# Designing a nanobody against a PqqD family protein

This site on a PqqD family protein from an unclassified Sphingomonas asks a binder to handle several kinds of chemistry at once. An exposed strand offers backbone hydrogen bonds, while the neighbouring helices mix hydrophobic side chains with charges of both signs. A partner has to cover the nonpolar surface without stranding those charges away from water.

The target sequence is: MTQTIAAETLLSASPDAIMSDVDGEIMLICVTSGRYYGLDAVGSEIWRRLQEPIRFADLAQALKSHFRGDGSIIEREASDFVSKLADRGLVTSA

The starting binder, a 113-residue nanobody (VHH), is: DVQLQASGGGSVQAGGSLRLSCVASQNIFIFYDMGWYRQVPGSQRERVALIFRSVTEYAGSVEGRFTISRDNAKNSIYLQMNNLKPEDSAVYYCRAARGRDYWGQGTQVTVSS

Co-folded model of the target and the binder:
């Protein structure tokens, strides 16, 4: 199982993900699975940056600039987040 | 090894609420996918709610009535179940996963009409 996203991979929110914003925290419904998702403040920040296509390297850099902490941990957490949402049809990659 | 203890099940009338709790033997919630499954006799366990990283995920069948949460200070996750229906009756199991699965013992939820 590979959790690593290549730096040049172009990522964006899937059109199958219907978003609702409740007090700054995002809820998603996947139209193909019928499952729904809540995102906390960190997950919502990542999701907002996926509304337009973005390379993973650029996403990771933006998150490192936005959050305090170890940059390698931030990058790994971002890769895991994106991979799990992609597996669920919420993020597309190219 | 991680040990999980689930509690909070019981009997309620339709429209009622219950809150399930699952306590882990050690602080692992940041590193594990945690969640609740339910099972009726003769069926496979159904994935009800998961919490992983900054994401919660729910089965469509629970229709916004359930909320999973965690309290890292108590090494616990919870399932708040509102507006319960008879079809929610099942044994509920908590699960922690990272490479391998750890399961709690079940707690019975019975919803009468």
């Amino acid at each position: 199982m590979t959790q690593t996203i290549a730096a040049e991979t172009l990522l964006s929110a899937s059109p199958d993900a219907i978003m609702s914003d409740v007090d700054g925290e995002i809820m998603l419904i996947c139209v193909t699975s019928g499952r729904y998702y809540g995102l906390d403040a960190v997950g919502s920040e990542i999701w907002r940056r996926l509304q337009e296509p973005i390379r993973f390297a650029d996403l990771a850099q933006a998150l490192k600039s936005h959050f305090r902490g170890d940059g390698s941990i931030i990058e790994r957490e971002a890769s895991d987040f994106v991979s799990k949402l992609a597996d669920r049809g919420l993020v597309t990659s190219a | 090894d991680v040990q999980l203890q689930a509690s909070g099940g019981g009997s309620v009338q339709a429209g009622g609420s219950l809150r399930l709790s699952c306590v882990a033997s050690q602080n692992i919630f940041i590193f594990y996918d945690m969640g609740w499954y339910r099972q009726v006799p003769g069926s496979q366990r159904e994935r009800v709610a998961l919490i992983f990283r900054s994401v919660t995920e729910y089965a469509g069948s629970v229709e916004g009535r359930f909320t999973i949460s965690r309290d890292n200070a108590k090494n616990s996750i919870y399932l708040q179940m509102n507006n319960l229906k008879p079809e929610d009756s099942a044994v509920y199991y908590c699960r922690a996963a990272r490479g391998r699965d750890y399961w709690g013992q079940g707690t019975q939820v019975t919803v009468s009409s």

All structures and binding changes described here are computed predictions, not experimental observations. Residues are numbered sequentially along each chain, not by an antibody scheme.

In the starting model, the binder's CDR2 lies along the target strand, with binder S54, T56 and Y58 making backbone hydrogen bonds to target D40, G38 and Y36, respectively. Each trial makes one mutation in the incumbent, the best design so far, and is judged against it.

## Trial 1: Y32->S

Binder Y32, in CDR1, has no stable contact with the target. The predicted consequence of Y32->S for complex formation is a large gain, and the variant becomes the incumbent.

Serine makes no lasting contact either, and binder R53 loses its salt bridge to target E77. The contacts do not explain the gain.

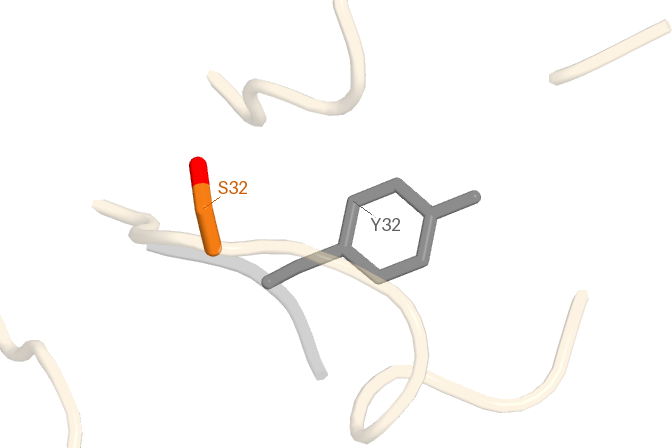
Binder Y32->S, with the old side chain gray and the new one orange; target residues, blue in close-ups, are too distant to appear here. Dashes in these pictures mark polar contacts in a single prediction; the text counts only contacts that most of the models share.

## Trial 2: Y58->L

Binder Y58, in CDR2, rests against target Y36 and pairs with its backbone. Of the incumbent and the Y58->L variant, the better predicted binder is the incumbent.

Leucine keeps the backbone hydrogen bond but loses the packing. Binder E63 now meets target Y36, while binder E57 stops packing against target R88. A flat aromatic ring probably covers the target tyrosine better than a branched aliphatic group does.

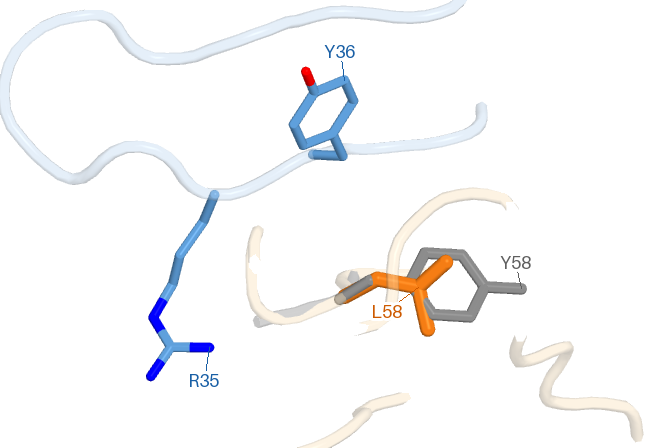
Binder Y58->L, with target R35 and Y36.

## Trial 3: F52->L

Binder F52, in CDR2, lies against K84 and R88 on a target helix. F52->L is predicted to be beneficial for binding and is carried forward.

Leucine retains only the contact with target K84. The smaller side chain may fit the lysine's hydrocarbon stretch more comfortably, although the contacts alone give no clear reason.

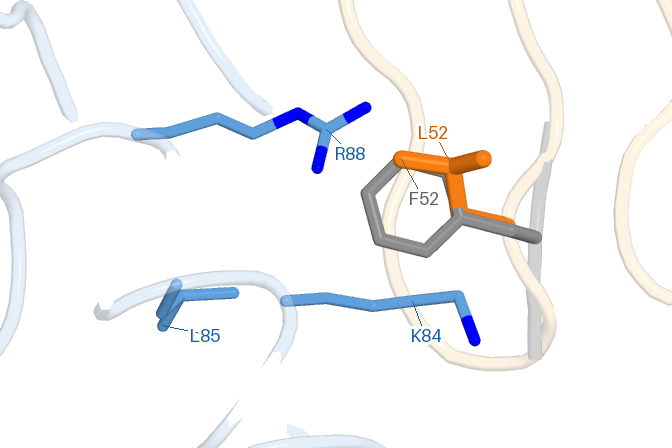
Binder F52->L, with target K84, L85 and R88.

## Trial 4: E57->D

Binder E57, in CDR2, forms salt bridges with target R35 and R88, hydrogen-bonds to target Y37 and packs against each of them. In the model, E57->D appears to impair binding severely, so the incumbent stays.

The variant cannot be placed reliably on the target. Aspartate keeps the charge but is one methylene shorter, which suggests that the carboxylate needs glutamate's reach to engage both arginines.

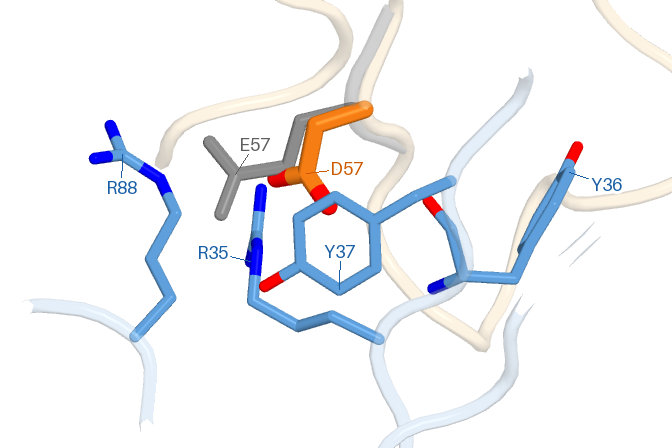
Binder E57->D laid onto the earlier design's pose, with target R35, Y36, Y37 and R88.

## Trial 5: T56->I

Binder T56, in CDR2, pairs backbone to backbone with target G38 and also hydrogen-bonds to that backbone through its side chain. The expected effect of T56->I on affinity is strongly detrimental, and threonine is kept.

No dependable bound arrangement emerges. Isoleucine is also β-branched, but it is bulkier and has no hydroxyl, so it may both remove a hydrogen bond and crowd the paired strands.

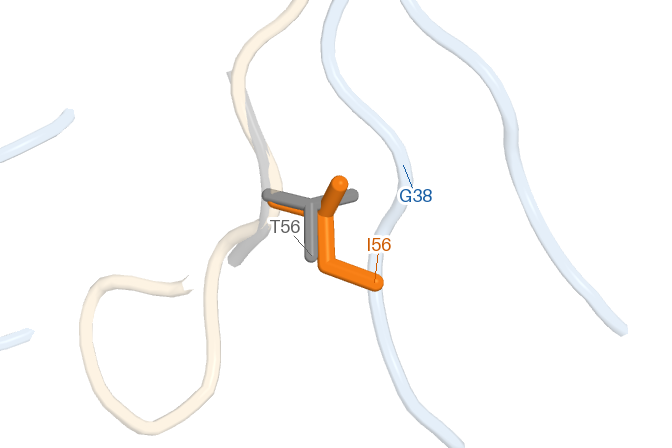
Binder T56->I, with target G38.

## Trial 6: L50->D

Binder L50, in CDR2, only grazes target R88. L50->D is computed to destabilize the complex greatly and is discarded.

Despite the nearby arginine, aspartate finds no steady partner, and binder framework residue R47 loses its backbone hydrogen bond to target R35. Leucine may help support the binding face, in a place where a charge is costly to shield from water.

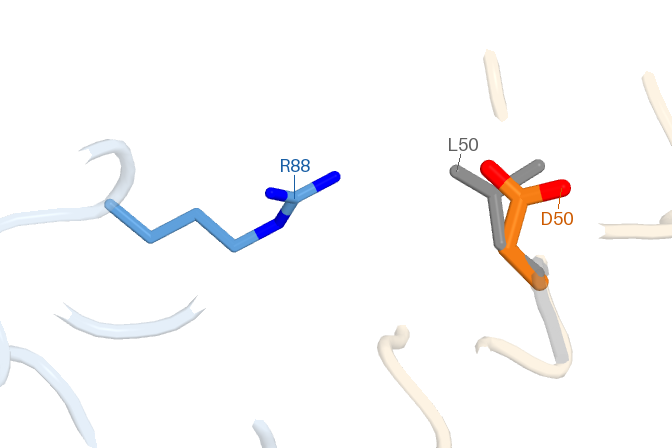
Binder L50->D, with target R88.

## Trial 7: E57->I

This mutation puts a hydrophobic side chain where binder E57 engages target R35, Y37 and R88. For complex formation, the predicted consequence is a large loss, and glutamate remains.

The model leaves the variant's placement uncertain. Isoleucine can supply neither the salt bridges nor the side-chain hydrogen bond, and its nonpolar bulk apparently does not compensate.

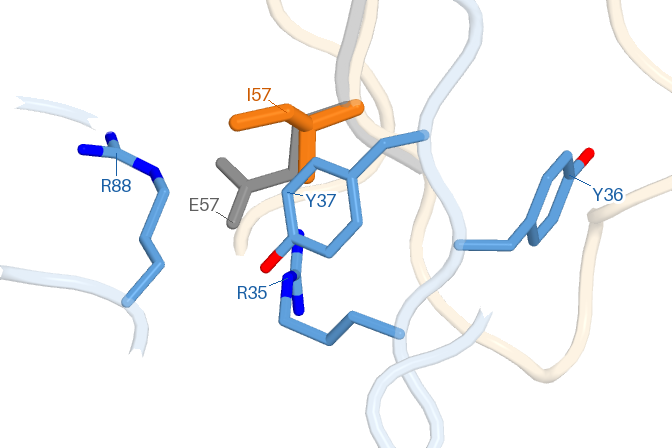
Binder E57->I superimposed on the earlier design's pose, with target R35, Y36, Y37 and R88.

## Trial 8: S54->W

Binder S54, in CDR2, hydrogen-bonds to target D40 through both backbone and side chain, and touches target F81. Between the incumbent and the S54->W variant, the prediction favors the variant, which takes over.

Tryptophan gives up the side-chain hydrogen bond but keeps the backbone one, and spreads across target D40, V42, I46, E77, A78 and F81. Binder R53 also regains its packing and salt bridge with target E77. The indole probably helps by covering a largely hydrophobic patch between helices that serine is too small to fill.

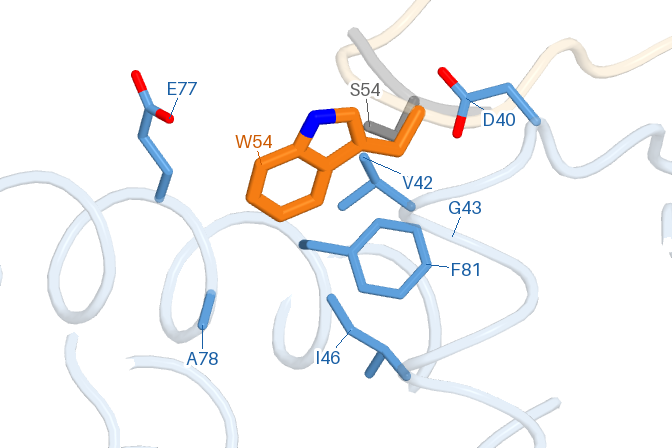
Binder S54->W, with target D40, V42, G43, I46, E77, A78 and F81.

## Trial 9: A59->W

Binder A59, in CDR2, makes only glancing contact with target R35 and Y36. Relative to the incumbent, A59->W is predicted to be detrimental to binding and is dropped.

Tryptophan packs against target R35, but binder E57 loses its own packing there, and binder G64 loses its backbone hydrogen bond to target Y36. The large ring seems to win its contact by displacing existing ones.

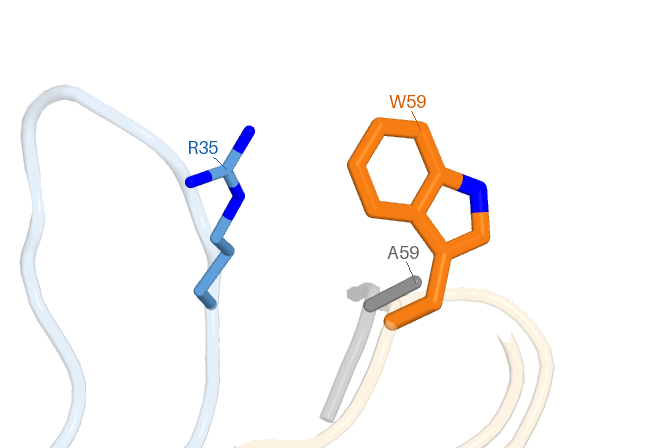
Binder A59->W, with target R35.

## Trial 10: A59->V

The same binder alanine, at the fringe of target R35 and Y36, now becomes valine. A59->V appears to have essentially no effect on modelled binding, so alanine stays.

Valine reaches target R35 without costing other contacts. There seems to be room for a modest side chain, but little to gain from touching this arginine.

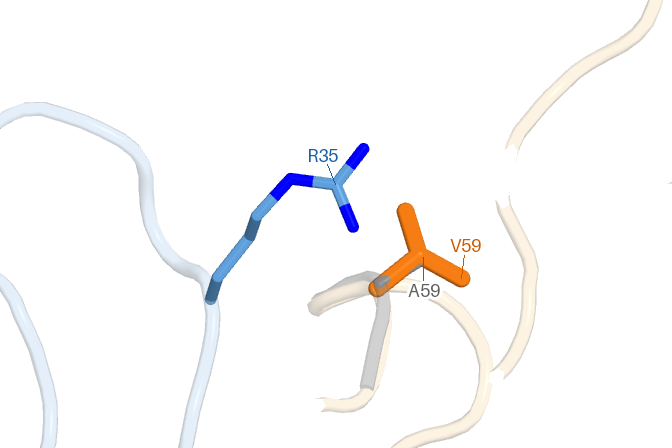
Binder A59->V, with target R35.

## Trial 11: E57->Y

In the incumbent, binder E57 still bridges target R35 and R88, hydrogen-bonds to target Y37 and packs against R35 and Y37. The expected effect of E57->Y on affinity is very detrimental, and the mutation is not kept.

The variant has no well-defined binding mode. Tyrosine can form hydrogen bonds, but a bulky neutral ring is presumably a poor substitute for a carboxylate between arginines.

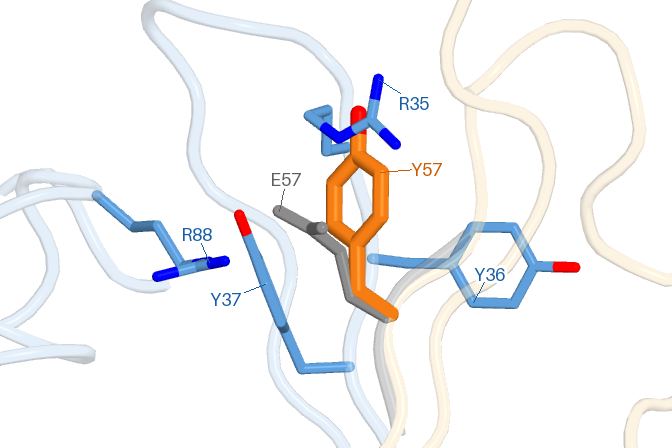
Binder E57->Y laid onto the earlier design's pose, with target R35, Y36, Y37 and R88.

## Trial 12: S32->Y

Binder S32 now brushes target K84, and S32->Y restores the starting residue. The reversion is predicted to leave the complex about as stable as before, so serine stays.

Tyrosine again has no persistent target contact. The large advantage of serine in trial 1 does not recur with binder L52 and W54 present, which suggests that it depends on the surrounding sequence.

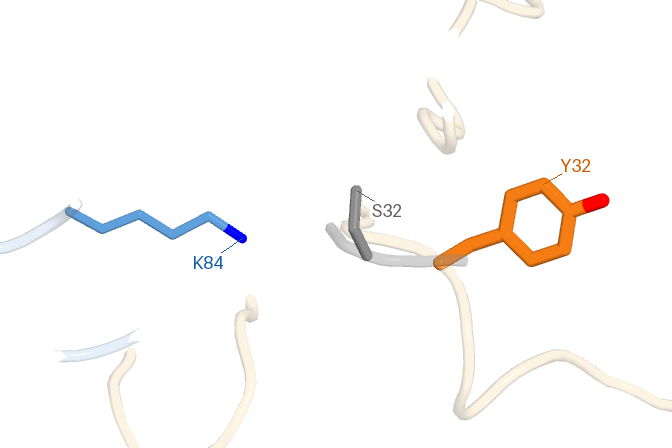
Binder S32->Y, with target K84.

## Trial 13: E57->Q

E57->Q turns the binder carboxylate that engages target R35, Y37 and R88 into an amide of similar size. The computed consequence is a large loss in complex formation, and the incumbent stands.

Glutamine packs against target Y37 and hydrogen-bonds to target R88, but the salt bridges disappear, as does the bond from binder G64 to target Y36. Together with the other replacements here, this implies that the position needs both negative charge and length.

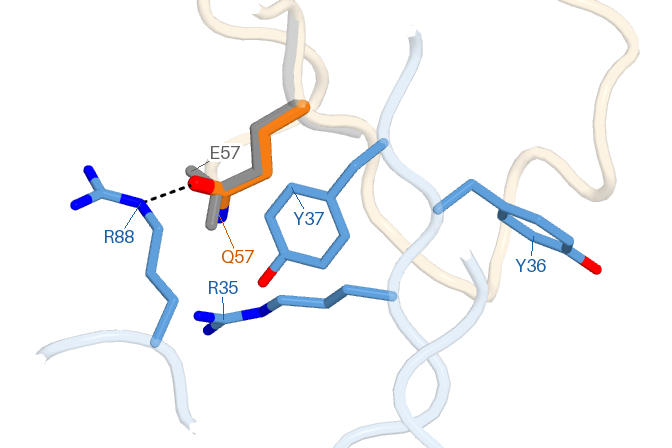
Binder E57->Q, with target R35, Y36, Y37 and R88.

## Trial 14: D33->G

Binder D33, in CDR1, forms a salt bridge with target K84 in the starting design but has no stable target contact in the incumbent. Of the incumbent and the D33->G variant, the incumbent is by far the better predicted binder.

Glycine makes no contact either. Added loop flexibility or the loss of charge could be responsible, but the contacts do not show a cause.

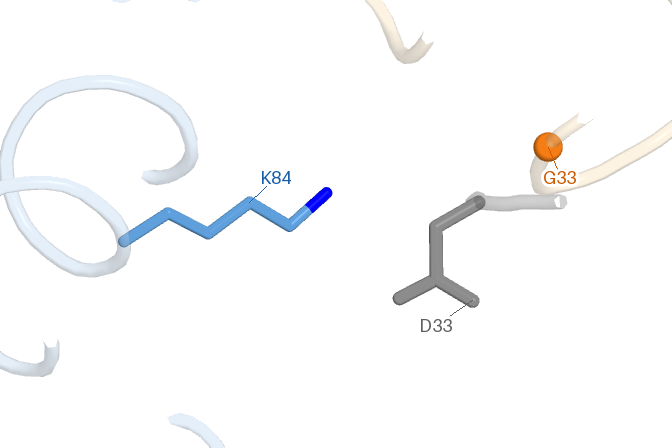
Binder D33->G, with target K84.

## Trial 15: D33->N

D33->N keeps the shape of binder D33, which has no steady partner on the target, and removes its charge. It is predicted to be highly detrimental to binding and is set aside.

Asparagine likewise stays out of lasting contact. Flexibility alone is now a less likely explanation, and longer-range attraction to target K84 a more plausible one.

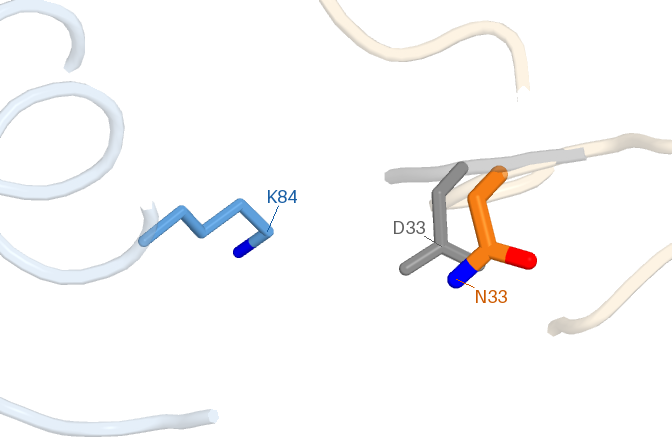
Binder D33->N, with target K84.

## Trial 16: W54->Q

Binder W54 pairs with the backbone of target D40 and covers target D40, V42, I46, E77, A78 and F81. W54->Q appears to impair modelled binding, so tryptophan is retained.

Glutamine preserves the backbone bond but no longer packs against target I46, E77 or A78. Binder R53 loses its hold on target E77 and sits near the like charge of target K84, while binder V55 gains contact with target L85. As with serine, incomplete coverage of the patch is a likely weakness.

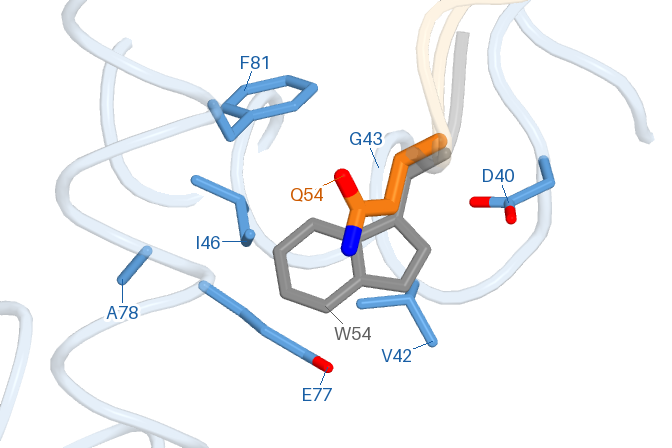
Binder W54->Q, with target D40, V42, G43, I46, E77, A78 and F81.

## Trial 17: D33->Y

Binder D33, still without a firm target contact, becomes a large aromatic residue. D33->Y is predicted to destabilize the complex greatly, and aspartate stays.

Tyrosine gains no stable contact, and binder W54 loses its packing against target A78. Every replacement tried at binder position 33 removes the negative charge, so an electrostatic or loop-shaping role is plausible, though unproven.

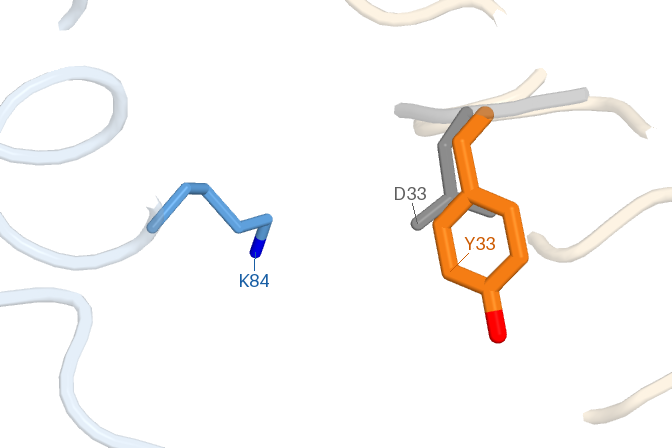
Binder D33->Y, with target K84.

## The resulting design: Y32->S, F52->L and S54->W

The best design overall is: DVQLQASGGGSVQAGGSLRLSCVASQNIFIFSDMGWYRQVPGSQRERVALILRWVTEYAGSVEGRFTISRDNAKNSIYLQMNNLKPEDSAVYYCRAARGRDYWGQGTQVTVSS

It is predicted to bind far better than the starting nanobody, and its interface is modelled with confidence.

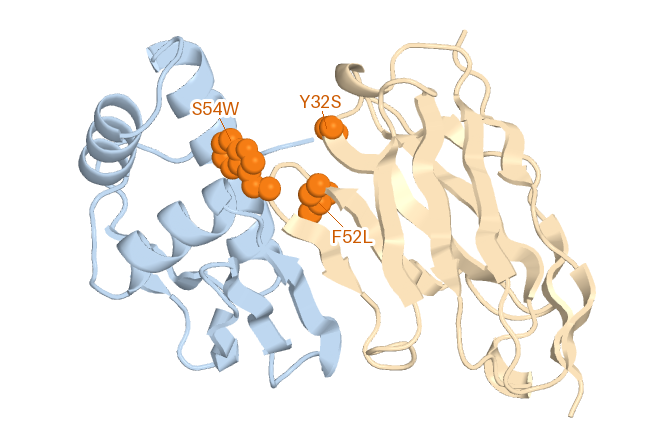
The whole final complex, with the target pale blue, the binder pale orange and the side chains that differ from the start as orange spheres.

## What this target wants from a binder

The predictions favor a CDR2 that pairs its backbone at positions 54, 56 and 58 with target D40, G38 and Y36. Along this stretch, they favor tryptophan at 54 for the hydrophobic patch, a small hydroxyl-bearing threonine at 56, glutamate at 57 to span target R35 and R88, and an aromatic ring at 58 against target Y36. Binder V55 adds packing against target Y37, L39 and F81, although no trial varies it.

Around that core, the models prefer leucine to phenylalanine at binder position 52, and favor keeping binder L50 and D33 despite their scant direct contact. Serine at binder position 32 helps in the starting sequence but makes little difference later.

The binder changes that the predictions disfavor are shortening or neutralizing E57, removing the charge of D33, placing aspartate at 50, exchanging T56 or Y58 for an aliphatic residue, shrinking W54, and putting a group as large as tryptophan at 59.